Mutations in a minibinder against a bacterial histidine kinase domain

The site posed a problem of mixed chemistry: a binder had to cover a helical surface on which hydrophobic side chains lay among lysines, threonines and amides. The target was a bacterial protein containing a signal transduction histidine kinase dimerisation/phosphoacceptor domain, and the binder was an 80-residue design that met it through its first and third helices. All structures and outcomes were computed from models of the interface, and none was measured.

Target sequence: MKEDSEYELRTLQLEFFGRILAGFTHDLKNHLAIIKESNGLITDMIDMGRITDEALALKLQKITTSIQRRVVQATDMANNLNGFAHRQDTPFSTFQVNDLLAEELTFLRRFSRLREIDLKIELREGLPAIHNNPSMVQYVVFKLYTMALKRVKNRSLLEIISGEQNGGVQITFGLSGEKEDFAKLIDDETMGMIQEALDTLQGRVAELSQAGDAKQVISLIVPSLATKP

Starting binder sequence: SILSKIIDILFELLDTLVKVLSRFAPPETVEKAEKKVEKAKKKAKKNPGNSDEEKLEMINELLDLAEDLVDAMEDAVEDN

Each mutant was built on the best design so far, called the incumbent, and compared with it. Mutated positions are the binder's; residues given by letter and number are the target's unless marked as the binder's.

1. Taken on its own, E to Q at position 67 appeared neutral for predicted binding. The glutamate, in helix 3, had rested against L32 and K36 and formed a salt bridge with K36. The uncharged glutamine only grazed K29 and L32. That salt bridge therefore seemed dispensable, perhaps because binder D64 also paired with K36. The starting design remained the incumbent.

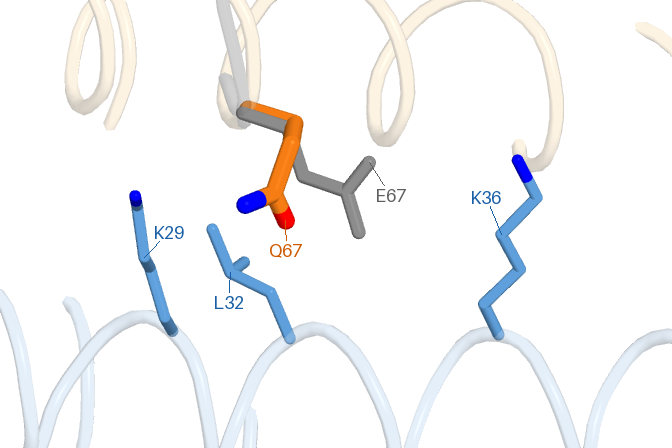
E to Q at binder position 67 near target K29, L32 and K36, with the old side chain gray, the new one orange and target residues blue. Throughout, dashed lines are the polar contacts of just the one model drawn; a bond that most other predictions lack is treated as absent in the text.

2. With V to Y at position 70 in place, the binder was predicted to underperform the incumbent. The valine had sat against T25, L28 and K29, and the mutant could not be placed on the target with confidence. An aromatic ring may have been too large for this space, although the uncertain structure left that unconfirmed. The mutation was dropped.

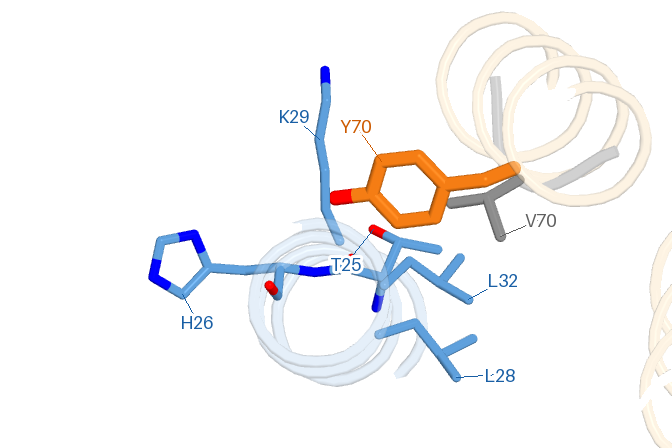
V to Y at binder position 70, with target T25, H26, L28, K29 and L32.

3. For the mutant combining R to T at position 23 and E to R at position 74, predicted binding strength fell. The arginine in helix 1 had touched A85 and formed a salt bridge with D89, while the glutamate in helix 3 had paired with K29. No reliable binding arrangement emerged for the mutant. Losing the attraction to D89 and placing a positive charge near K29 were both plausible costs, but their shares could not be separated. Neither mutation was kept.

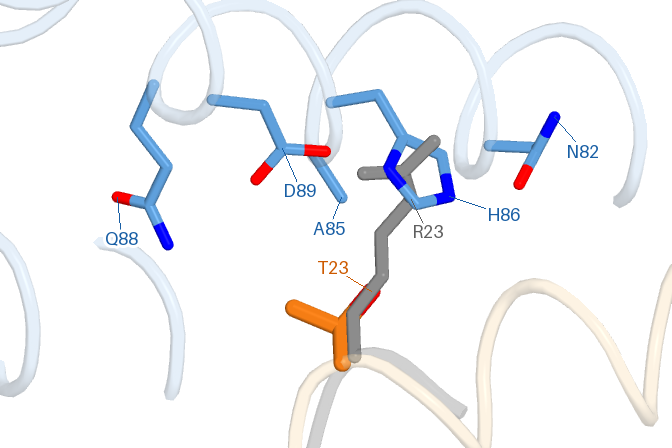
R to T at binder position 23, with target N82, A85, H86, Q88 and D89.

4. V to Q at position 77 amounted to an upgrade in modelled binding. The valine, near the end of helix 3, had lain against G18 and L21. The glutamine kept that packing and added a hydrogen bond to the backbone of G18. Glycine leaves its backbone relatively accessible, which probably suited a longer side chain with a polar tip. This mutant became the incumbent.

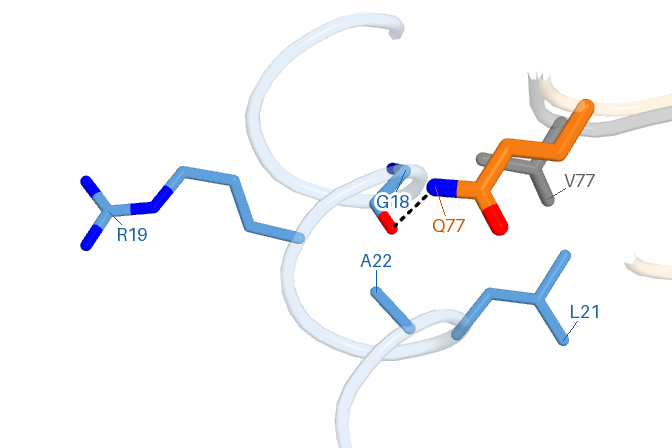
V to Q at binder position 77, with target G18, R19, L21 and A22.

5. L to V at position 13 weakened predicted affinity for the target. The leucine had reached A74 and T75, whereas the shorter valine met only T75. Elsewhere in helix 1, binder I9 lost V72, binder E12 lost T75, and binder R23 lost a hydrogen bond to the backbone of A85. The leucine's reach toward a small alanine appeared to help seat the helix, and it was retained.

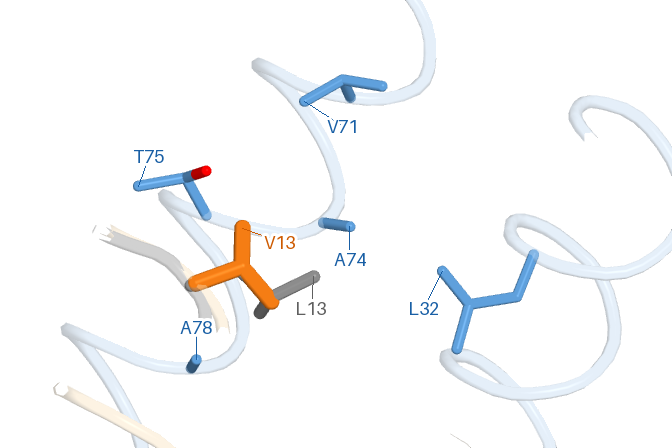
L to V at binder position 13, with target L32, V71, A74, T75 and A78.

6. In predicted binding, the mutant with V to T at position 70 was greatly improved. The threonine lay against T25, L28 and K29, as the valine had, and binder Q77 lost contact with L21. These contacts did not explain so large a gain. Threonine retains valine's compact, branched shape, unlike the tyrosine tried earlier, and its hydroxyl may have better suited the partly polar surroundings. The mutant became the incumbent, now carrying binder Q77 and T70.

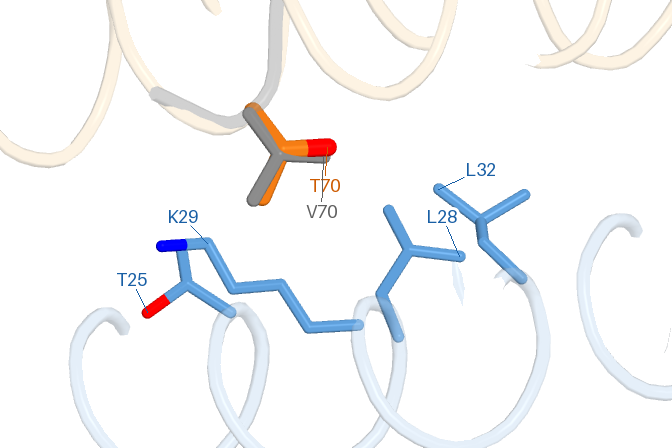
V to T at binder position 70, with target T25, L28, K29 and L32.

7. Taken together, T to E at position 16 and I to K at position 59 appeared to disfavor modelled binding strongly. The threonine had contacted A78 and N79 and hydrogen-bonded to N79; the glutamate kept the packing but bonded to N82 instead. The lysine lay against N39, as the isoleucine had, and added a hydrogen bond to it. Nearby, binder V20 and N60 gained hydrogen bonds, while binder E12 lost T75 and binder L56 lost its backbone bond to N39. The new bonds may not have repaid the cost of drawing charged groups out of water. Neither mutation could be blamed individually, and both were discarded.

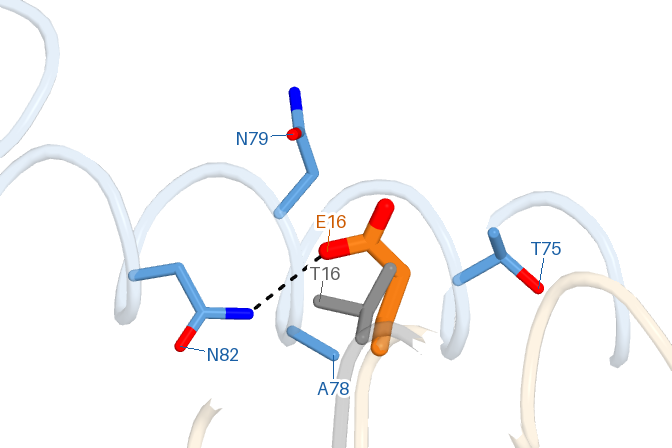
T to E at binder position 16, with target T75, A78, N79 and N82.

8. With I to Q at position 9 and L to V at position 63 in place, the binder was predicted to outbind the incumbent. Position 9 exchanged hydrophobic contact with V71 and V72 for contact with the polar Q68. At position 63, the leucine had met I35 and K36, whereas the smaller valine met L32. Either shift might have let the helices settle more comfortably, but the credit could not be divided. Both mutations joined the incumbent.

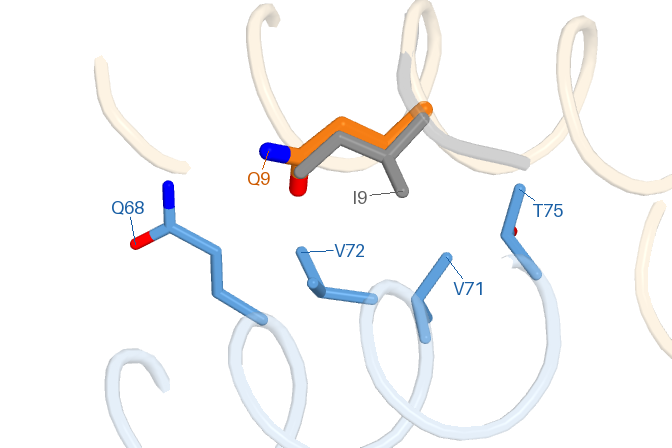
I to Q at binder position 9, with target Q68, V71, V72 and T75.

9. For the mutant with I to M at position 6, computed binding strength decreased. The methionine kept the isoleucine's contacts with I67 and Q68 and also reached V71. Binder Q9 and E12 gained hydrogen bonds to T75 and N79, respectively, but binder Q9 left Q68 and binder M73 left F24. The longer, more flexible chain may have disturbed the fit despite its added reach. The isoleucine stayed.

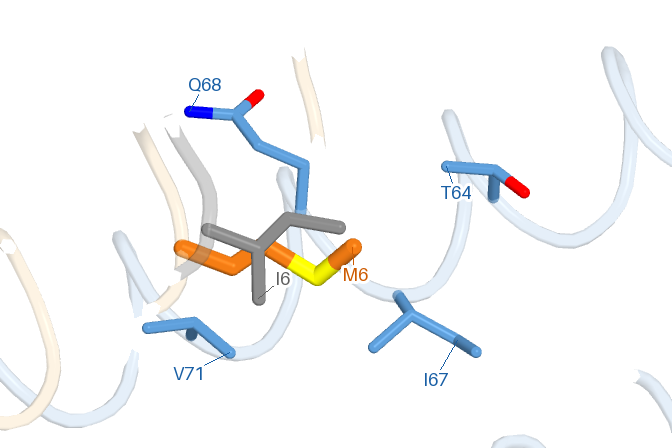
I to M at binder position 6, with target T64, I67, Q68 and V71.

10. M to W at position 73 proved a large downgrade in predicted binding. The methionine had lain against F24 and T25, while the tryptophan met F24 and L28. Binder F24 gained contact with A85, and binder I2 lost T65. Although the ring found hydrophobic partners, these distant changes suggested that its rigid bulk shifted the binder. The mutation was not kept.

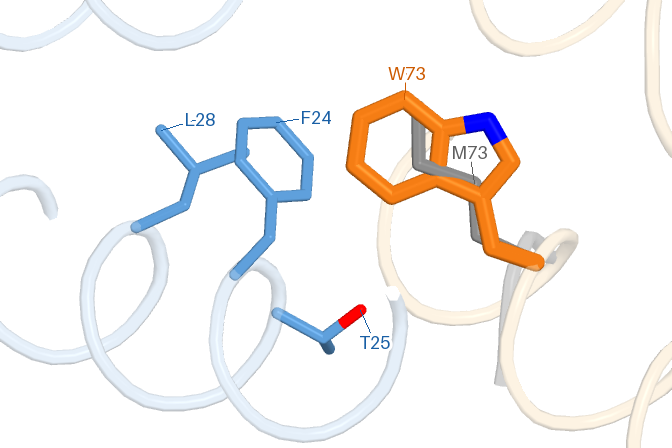
M to W at binder position 73, with target F24, T25 and L28.

11. R to M at position 23 lowered the expected affinity. The methionine still touched A85 but could form neither the arginine's salt bridge with D89 nor its hydrogen bond to the A85 backbone. Binder I2 also lost T65, and binder M73 lost F24. Consistent with mutant 3, the arginine's charged tip seemed to matter here, and the incumbent stood.

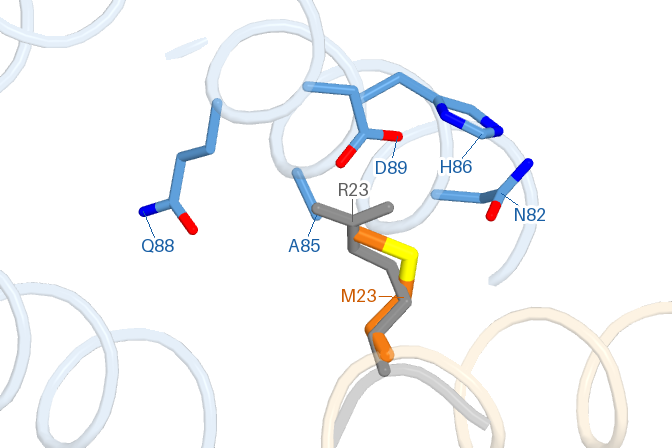
R to M at binder position 23, with target N82, A85, H86, Q88 and D89.

12. In modelled binding, the mutant with L to K at position 56 was impaired. The leucine had rested on I42, with a backbone hydrogen bond to N39. The mutant adopted a different orientation on the target, in which the lysine formed a salt bridge with D53. A charge probably suited the hydrophobic I42 poorly, and the new pairing did not appear to compensate. The leucine was retained.

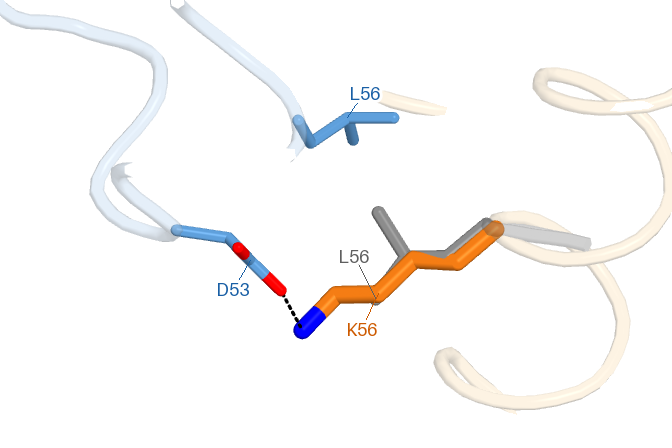
L to K at binder position 56, with the old binder laid onto the new pose and target D53 and L56 drawn.

13. By itself, L to Y at position 17 appeared highly unfavorable for predicted binding. Both side chains contacted F24 and L28. With the tyrosine, binder V20 gained A78 and binder F24 gained A85, but binder I2 lost T65, binder T70 lost L28, and binder D71 lost its salt bridge with K29. The larger, hydroxyl-bearing ring may have crowded this hydrophobic patch and eased helix 3 away. The mutation was rejected.

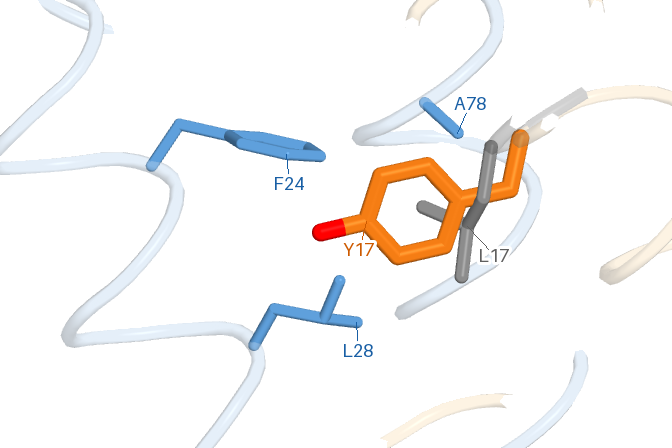
L to Y at binder position 17, with target F24, L28 and A78.

14. With N to R at position 60 in place, the binder was predicted roughly to match the incumbent. The asparagine had only brushed K36 and N39, and the arginine made similarly marginal contact with N39. Binder R23 traded its hydrogen bond to the A85 backbone for one to N82. Position 60 seemed too peripheral for the added charge to matter, and the incumbent was unchanged.

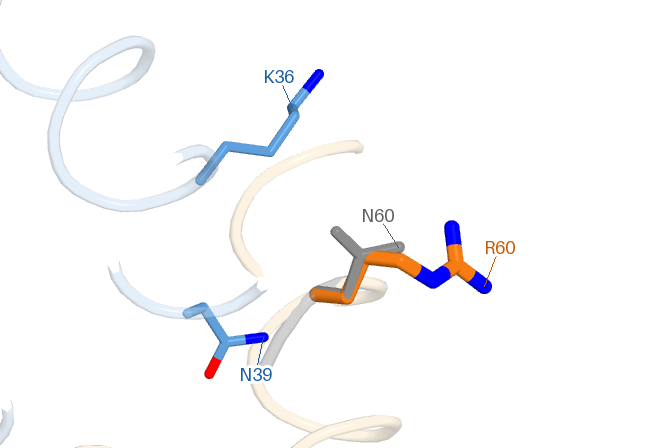
N to R at binder position 60, with target K36 and N39.

15. For the mutant with E to Q at position 74, predicted binding strength held about steady. The glutamate had lain against T25 and K29 and formed a salt bridge with K29; the glutamine hydrogen-bonded to that lysine instead. Binder I2, L17 and M73 lost contact with T65, F24 and T25, respectively, without evident cost. A neutral acceptor apparently sufficed here, whereas the arginine in mutant 3 would have offered K29 a like charge. The glutamate stayed.

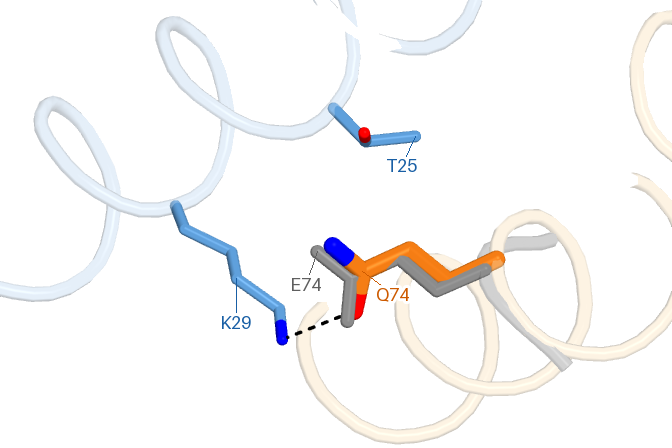
E to Q at binder position 74, with target T25 and K29.

16. L to R at position 10 was a severe downgrade in computed binding. The leucine had rested against V71, but the arginine found no stable partner on the target. Binder L3 gained contact with T64 and binder N60 a hydrogen bond to N39, while binder Q9 lost Q68. Replacing a hydrophobic contact with an unpaired charge was the likely cost, and the mutation was dropped.

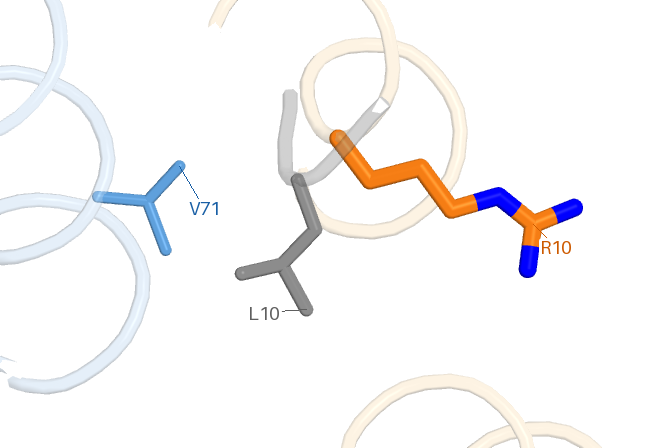
L to R at binder position 10, with target V71.

The best design overall was mutant 8, which carried I to Q at position 9, L to V at position 63, V to T at position 70 and V to Q at position 77. Its interface was modelled with confidence, and its predicted binding far exceeded that of the starting design.

Final binder sequence: SILSKIIDQLFELLDTLVKVLSRFAPPETVEKAEKKVEKAKKKAKKNPGNSDEEKLEMINELVDLAEDLTDAMEDAQEDN

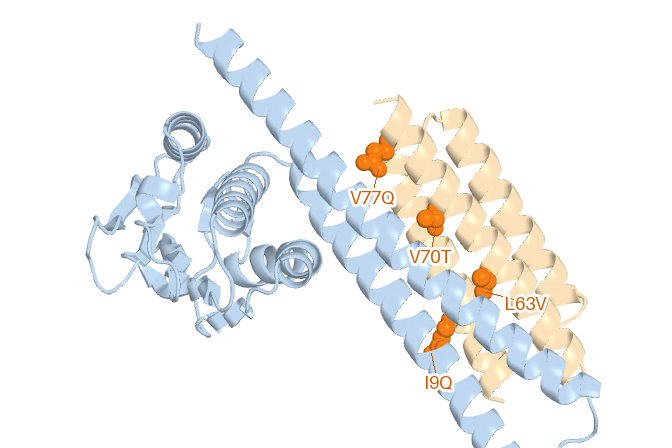
The whole final complex, with the target pale blue, the binder pale orange and side chains that differ from the start as orange spheres.

The predictions favored hydrophobic side chains of moderate size at the heart of the interface: isoleucine at position 6 against I67, leucines at 10, 13, 17 and 56 against V71, A74, the F24 and L28 patch, and I42, and methionine at 73 against F24. They favored polar groups at particular places: threonine at 70 among T25, L28 and K29, glutamine at 77 reaching the G18 backbone, and arginine at 23 paired with D89. Glutamine at 9 and valine at 63 were supported only as a pair. Positions 60, 67 and 74 tolerated the single mutations tried, so not every salt bridge to the target's lysines appeared necessary. The models disfavored aromatic rings at 17, 70 and 73, a shorter side chain at 13, methionine at 6 or 23, positive charges at 10 or 56, and the combination of glutamate at 16 with lysine at 59.